The starting design is an 88-residue minibinder that lays its first helix against a helix-turn-helix transcriptional regulator from Halobacteria. All structures and binding effects described here come from computation, and only experiments could confirm them.

Target sequence: MTNSLTQNNAADTEKTSPTTNHPIATLTSFQKRILAVLADNSRYGLAIKRELEEYYGKEVHHGRLYPNLNDLATKGLVDKSELDKRTNEYALTERGRRAIQADVRWLTDRVEHDTPKPDEEVDD

Starting binder sequence: QLSEEDEPIFDKNYDYFYKFQKKLGVASDFEDYDELSPEQKKAYKLLEEAFMPVLEKALEAVKNGEYMDEDEFIKELKKVLAELLKQQ

This is the structural model for those sequences.
Amino acid sequence: MTNSLTQNNAADTEKTSPTTNHPIATLTSFQKRILAVLADNSRYGLAIKRELEEYYGKEVHHGRLYPNLNDLATKGLVDKSELDKRTNEYALTERGRRAIQADVRWLTDRVEHDTPKPDEEVDD
Amino acid sequence: QLSEEDEPIFDKNYDYFYKFQKKLGVASDFEDYDELSPEQKKAYKLLEEAFMPVLEKALEAVKNGEYMDEDEFIKELKKVLAELLKQQ
């Protein structure tokens, strides 16, 4: 996320700042789950909806899903392509794939380092 | 409910529908449906009710080897909305 000129950008944050190197850090948990659902396959929207509903254990409303899919596409993390003239298909972009993979690595580092590692279960 | 064949058609037309809702200022940019005001819920439900007849037309077009583009979708949606509003 870059600062706009209207905000009187006081910091020179274009190279080393967190605003450009961690796109995943600005996403909601719901958006991160969408990226994760797309990690193994492209999918049309209702297929994404069903995967999220399995994860959350409750209905995921169309009115929540599609705005978030379009926001992710605007951010360049998801590509919306026409499978044919009648259908859309959603897929991770290369940037989106790298972002979610980095997030998974970051989490894995923390989880594996928070408890005694040799042969002990970490789940409570 | 929707057949597996129909699901992608639903998805395409729902995307057109979302864009229209956004233009009207009733777009559901919410994290949770329960966050909506009673007035927003009413508007959203009316729009959803109008969506189904238009989706049926889009599905029928596909059966005939055709498709409903975004402009045609919006035109049909406006017709259905006008009818629903007359029945208030």

Early in that helix, binder E7 forms a salt bridge with target R50, and binder D11 hydrogen bonds to target Y66 and the G45 backbone. Binder F10, Y14 and Y18 cover a helical surface made of target L46, H62, Y66, P67 and N70. Binder K12 and D15 pair with target E82 and K80, respectively, on a strand. Further along, a binder loop carrying F30, E31 and Y33 meets target H61, G63 and R64.

## Mutant 1: D15Q

With D15Q in the first helix, predicted affinity increases. The aspartate has a hydrogen bond to target N70 and a salt bridge with K80. Glutamine gives up the salt bridge but keeps the hydrogen bond, adds another to target Y90 and rests against Y66. A close approach between the like charges of binder K19 and target K80 also disappears. The longer, neutral side chain seems to reach this polar patch better, and the mutant becomes the current lead.

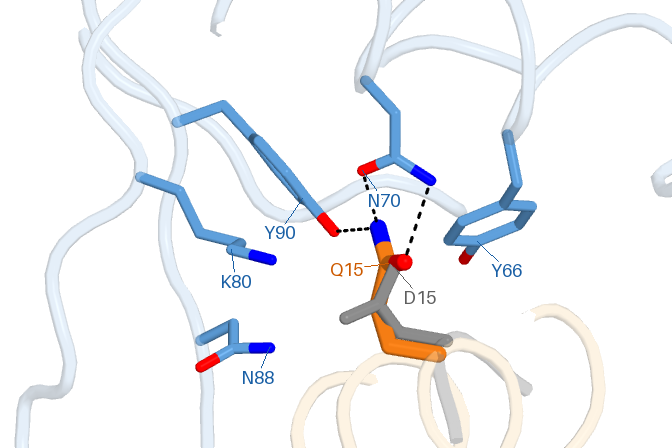
D15Q, with the old side chain in gray, the new one in orange, and target Y66, N70, K80, N88 and Y90 in blue. Here and below, any dashes link polar atoms that lie close in one sampled model; the text counts only contacts that most of the models share.

## Mutant 2: Q15F and Y67E

The mutant combining Q15F and Y67E is predicted to bind more weakly than the current lead, and its placement is uncertain. Phenylalanine cannot make the glutamine's hydrogen bonds to target N70 and Y90, while Y67E removes a loop ring that lies against target R86. Either loss could matter, and neither mutation is kept.

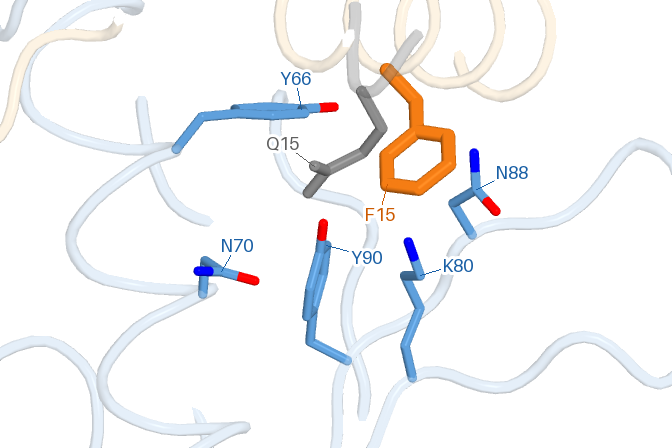
Q15F beside target Y66, N70, K80, N88 and Y90.

## Mutant 3: L2K and K12L

Together, L2K and K12L are expected to hurt badly. No reliable binding mode emerges. Leucine cannot reproduce binder K12's salt bridge with target E82 or its hydrogen bond to N88, which is a plausible cost. Binder L2 only grazes target L46, but its replacement may contribute too.

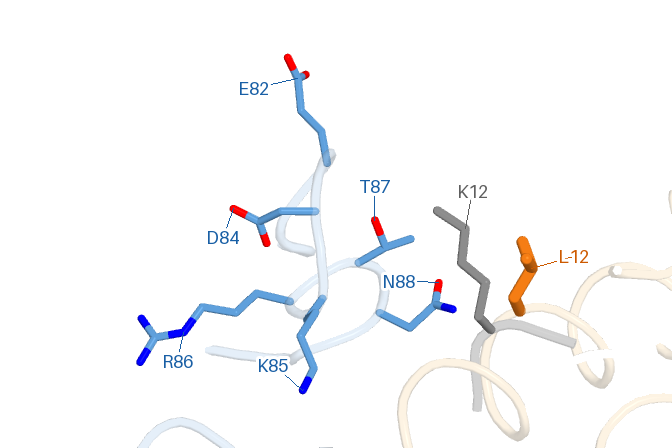
K12L with target E82 and the stretch from D84 to N88.

## Mutant 4: D11I and Y14M

When D11I is paired with Y14M, predicted affinity decreases sharply, and the complex cannot be modelled with confidence. In the current lead, binder D11 hydrogen bonds to target Y66 and to the backbone of G45 and L46. Aspartate suits such exposed backbone at the start of a helix, whereas an isoleucine side chain cannot hydrogen bond. Y14M also takes a ring away from target H62 and Y66, so the two effects cannot be separated.

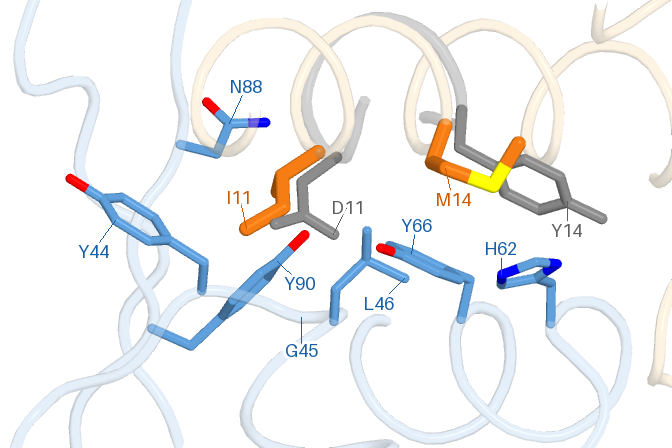
D11I and Y14M laid onto the earlier design's pose, near target Y44, G45, L46, H62 and Y66.

## Mutant 5: E66R

E66R leaves predicted affinity essentially unchanged. This loop glutamate only brushes target R86, and the arginine finds no lasting partner. Tolerance of a charge reversal suggests that the position lies outside the working interface. The mutation is not carried forward.

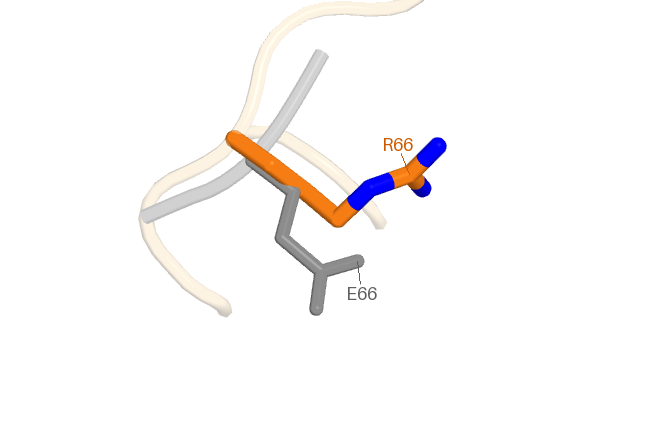
E66R, with no target residue near enough to be drawn.

## Mutant 6: L2S

The L2S mutant is predicted to bind much more weakly, with no dependable position on the target. Binder L2 makes only a glancing contact with target L46, so the contacts do not explain a loss this large. The leucine might help organize the binder's own N-terminus, but that is conjecture.

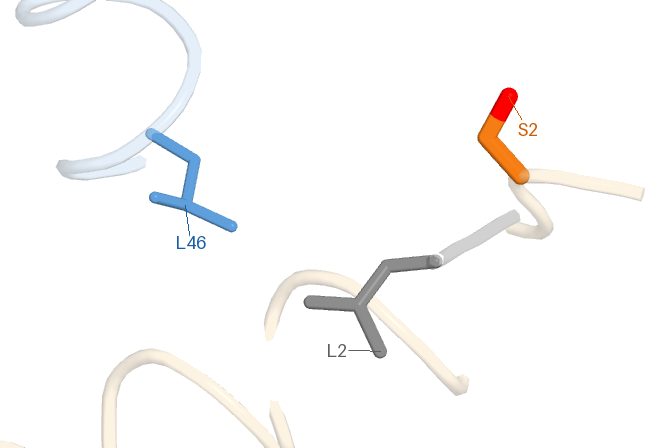
L2S laid onto the earlier design's pose, next to target L46.

## Mutant 7: F10L and E31D

Combining F10L with E31D is expected to hurt. In the current lead, binder F10 sits against target L46, H62 and Y66, and binder E31 forms a salt bridge with target R64. Both replacements keep the general chemistry in a smaller side chain, so lost reach is a possible cause. The mutant's structure is too uncertain to confirm this, and both are dropped.

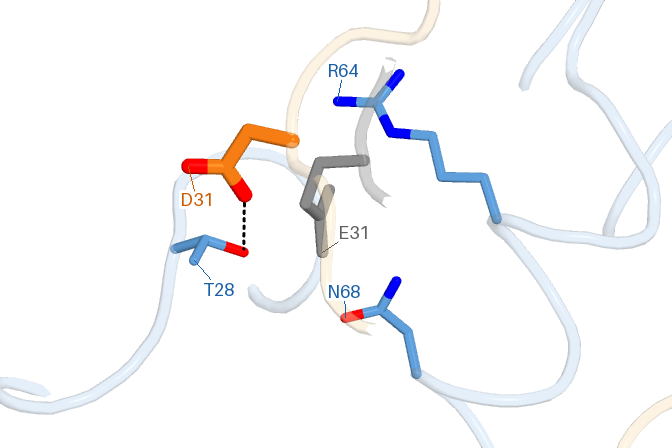
E31D with target T28, R64 and N68.

## Mutant 8: P8K

With P8K, the binder is predicted to bind more tightly. Lysine lies against target Y44 and T87, just as proline does. Nearby, binder E4 gains a contact with target Y44, while binder K12 loses one with target T87. Since position 8 keeps its partners, the benefit may come from a small adjustment of the helix once proline's backbone constraint is gone. P8K joins D15Q in the current lead.

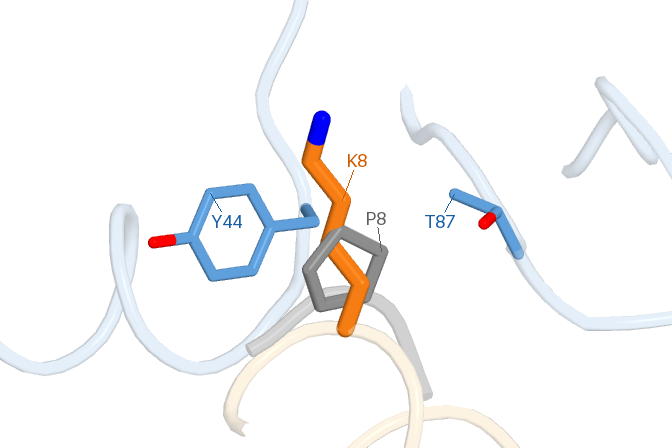
P8K against target Y44 and T87.

## Mutant 9: E7D

E7D causes a large decrease in predicted affinity and leaves the binding mode unresolved. The glutamate hydrogen bonds to target Y44, lies along Y44 and L46, and forms a salt bridge with R50. Aspartate has the same charge but is a methylene shorter, which suggests that this site needs the glutamate's length. Aspartate's lower preference for helices may add to the cost.

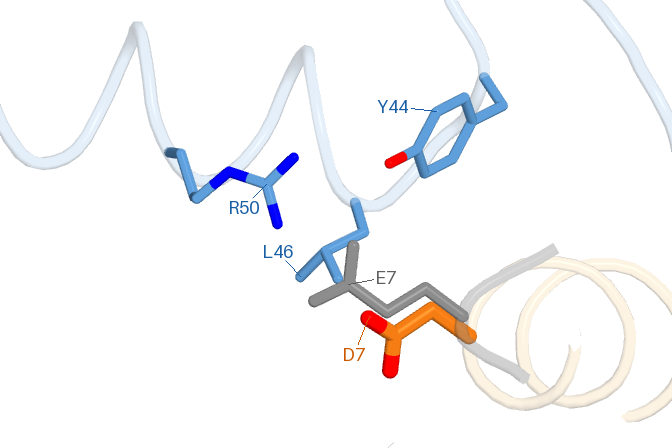
E7D among target Y44, L46 and R50.

## Mutant 10: F10W

F10W is expected to hurt severely. The phenylalanine fits against target L46 and H62, whereas the tryptophan mutant cannot be placed reliably. The larger ring may be too bulky for the space between the binder helix and the target.

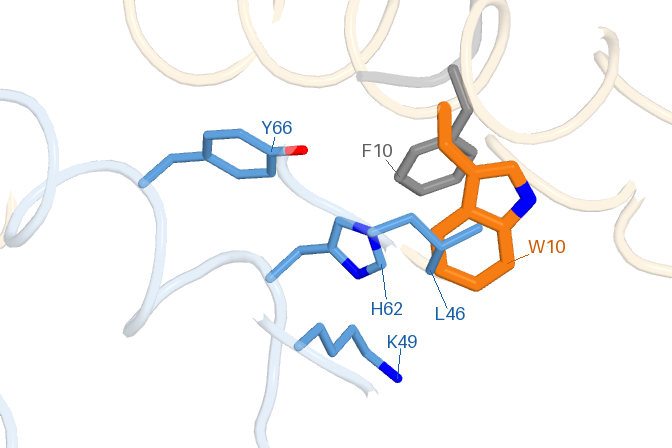
F10W with target L46, K49, H62 and Y66.

## Mutant 11: F10L and Y14R

Predicted affinity falls steeply when F10L comes with Y14R, and no convincing complex forms in the model. The two original rings together cover target L46, H62 and Y66. Leucine offers less surface, and arginine brings a charge to that patch. F10L appears in mutant 7 as well, but neither pairing reveals its individual effect.

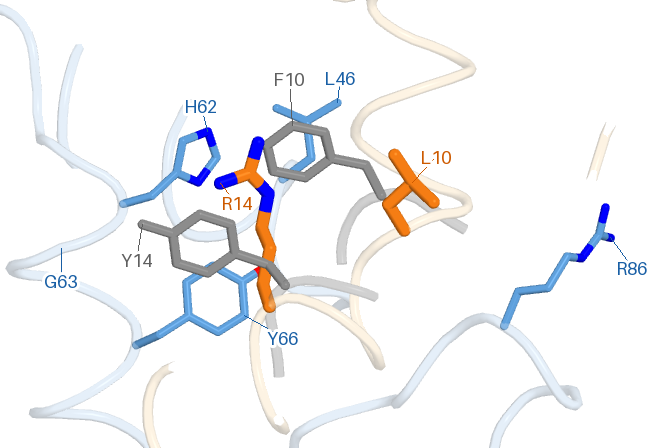
Y14R and F10L near target L46, H62, G63, Y66 and R86.

## Mutant 12: K12S

The K12S mutant is predicted to bind far more weakly, and its orientation is uncertain. The lysine extends along target R86 to form a salt bridge with E82 and a hydrogen bond with N88. Serine is polar too, but probably too short to reach those partners.

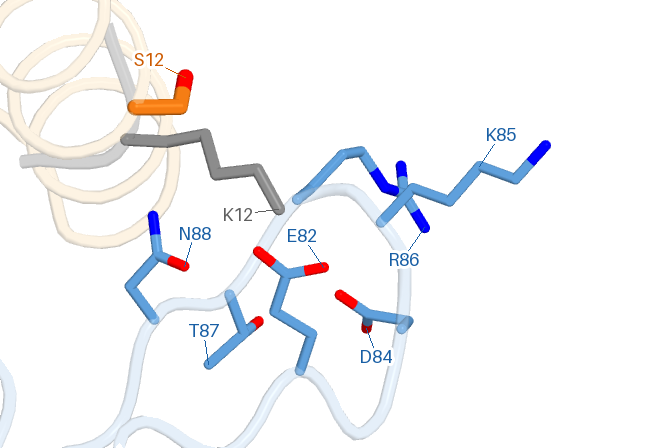
K12S facing target E82 and residues D84 to N88.

## Mutant 13: D32E and Y33L

The loop mutations D32E and Y33L are together expected to help. Neither position holds a persistent target contact just before or after the change, so direct contacts do not explain the gain. Elsewhere, binder K12 gains a hydrogen bond to the backbone of target D84 and loses its packing against N88, and binder V62 loses contact with target R86. An indirect effect on how the binder sits is possible. Both mutations enter the current lead, with their separate contributions unknown.

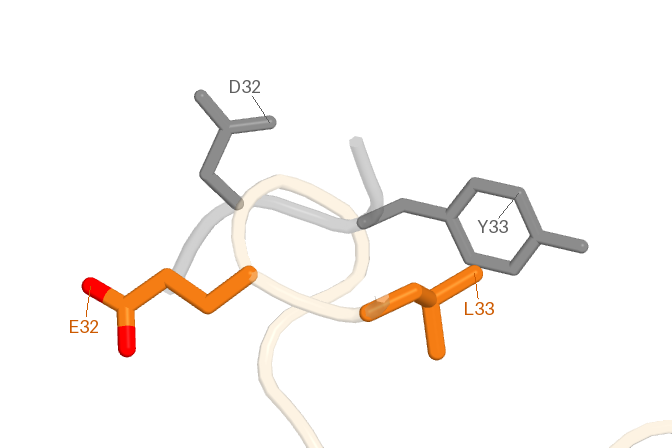
D32E and Y33L, with the old binder laid onto the new pose and no target residue close enough to be drawn.

## Mutant 14: K12Y

With K12Y, predicted affinity decreases greatly. Tyrosine hydrogen bonds to target E82 and spreads across K85, R86, T87 and N88, but loses the lysine's salt bridge and its hydrogen bonds to target D84 and N88. Binder Q15 also leaves target Y66, N70 and Y90 for a hydrogen bond to N88. These losses appear to outweigh the gains, which include a salt bridge between binder E32 and target K58. The current lead keeps its lysine.

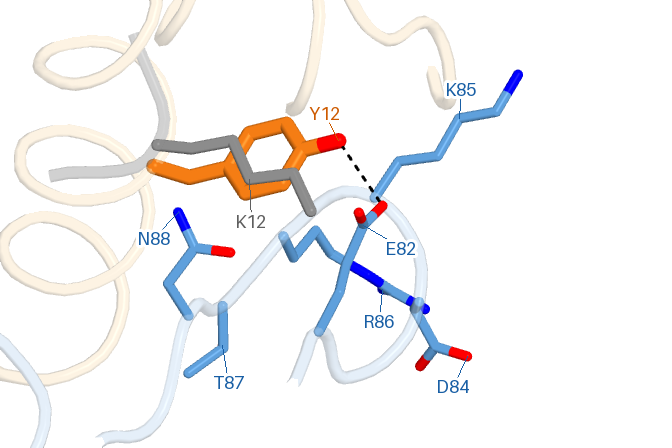
K12Y alongside target E82, D84, K85, R86, T87 and N88.

## Mutant 15: F30L and E48R

A binder carrying F30L and E48R is predicted to bind much more weakly, and its fit to the target is poorly defined. In the current lead, binder F30 rests on target H61 and G63, with a backbone hydrogen bond to G63, while binder E48 lightly touches target H62. A smaller side chain could unseat the loop, or arginine could be a poor neighbor for the histidine. The pair does not distinguish these explanations.

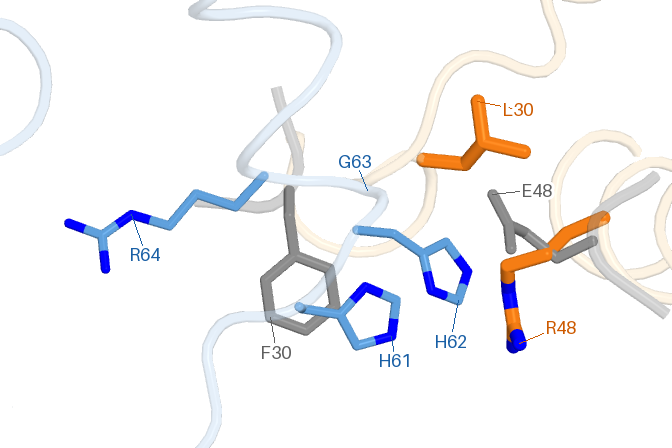
F30L and E48R laid onto the earlier design's pose, by target H61, H62, G63 and R64.

## Mutant 16: K12Y and Q21S

When K12Y is combined with Q21S, predicted affinity increases over the current lead. Tyrosine again trades the lysine's salt bridge for a hydrogen bond to target E82 and broad packing from K85 to N88. Binder Q21 has no lasting target contact, and the serine only skims target P67. Meanwhile, binder Y14 gains target L46, binder F10 loses target L46 and H62, and binder Q15 leaves target Y66 and hydrogen bonds to K80 and N88.

Q21S is the only difference from mutant 14, so it accounts for the reversal when Y12 is present. Its own faint contact hardly explains that, and it may instead let the helix settle differently. Both mutations are carried forward.

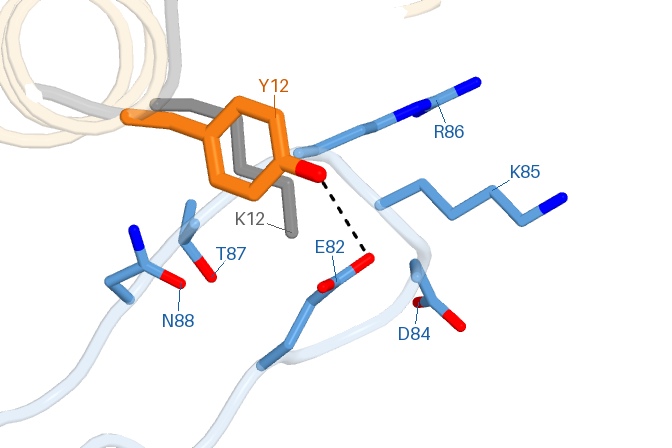
K12Y with target E82 and the segment from D84 to N88.

## Mutant 17: Q15E

Q15E is expected to hurt greatly, and the mutant has no trustworthy placement. The glutamine hydrogen bonds to target K80 and N88. Glutamate has nearly the same shape and could in principle pair with the lysine, but it cannot donate a hydrogen bond. Together with D15Q, this suggests that the site prefers a neutral amide to an acid.

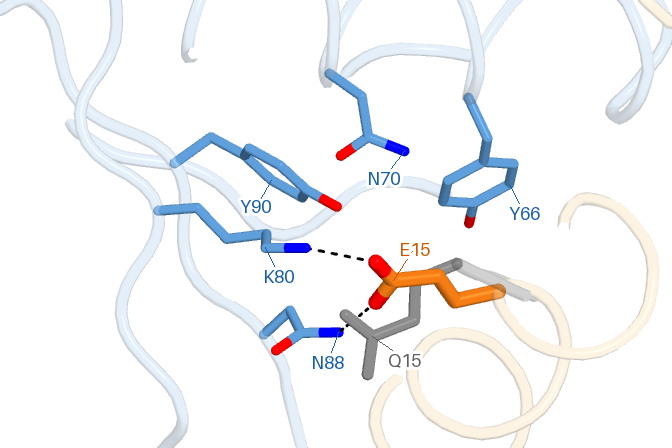
Q15E amid target Y66, N70, K80, N88 and Y90.

## The best design and what the target favors

Mutant 16 is the best design overall. It carries P8K, K12Y, D15Q, Q21S, D32E and Y33L, has a confidently modelled interface, and is predicted to bind far more tightly than the starting design.

Its sequence: QLSEEDEKIFDYNYQYFYKFSKKLGVASDFEELDELSPEQKKAYKLLEEAFMPVLEKALEAVKNGEYMDEDEFIKELKKVLAELLKQQ

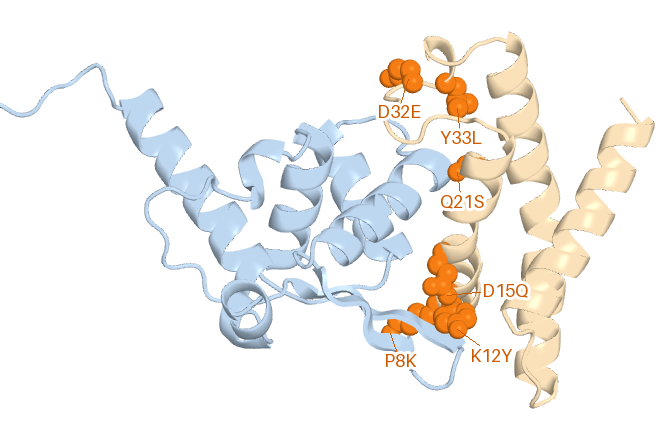
The whole final complex, with the target in pale blue, the binder in pale orange and the side chains that differ from the start as orange spheres.

The predictions favor an interface carried by the binder's first helix. Position 7 does best with glutamate reaching target Y44 and R50, and position 15 with glutamine, which ends up bonded to target K80 and N88. Position 12 calls for a long side chain with a polar tip for target E82: lysine, or tyrosine when accompanied by binder S21. Lysine is preferred to proline at position 8. Binder D11, bonded to the backbone of target G45 and L46, and binder Y14, covering target L46, H62 and Y66, look worth keeping, although both are changed only in double mutants.

Beyond that helix, the best design sets binder F30 against target H61, G63 and R64, binder E31 and E32 against target K58, and binder L33 against target H61. Evidence for this loop also comes from paired mutations.

The predictions argue against shortening binder E7, placing serine or an unaccompanied tyrosine at position 12, putting an acid at position 15, or enlarging F10 to tryptophan. They also favor keeping binder L2, despite how little of the target it touches.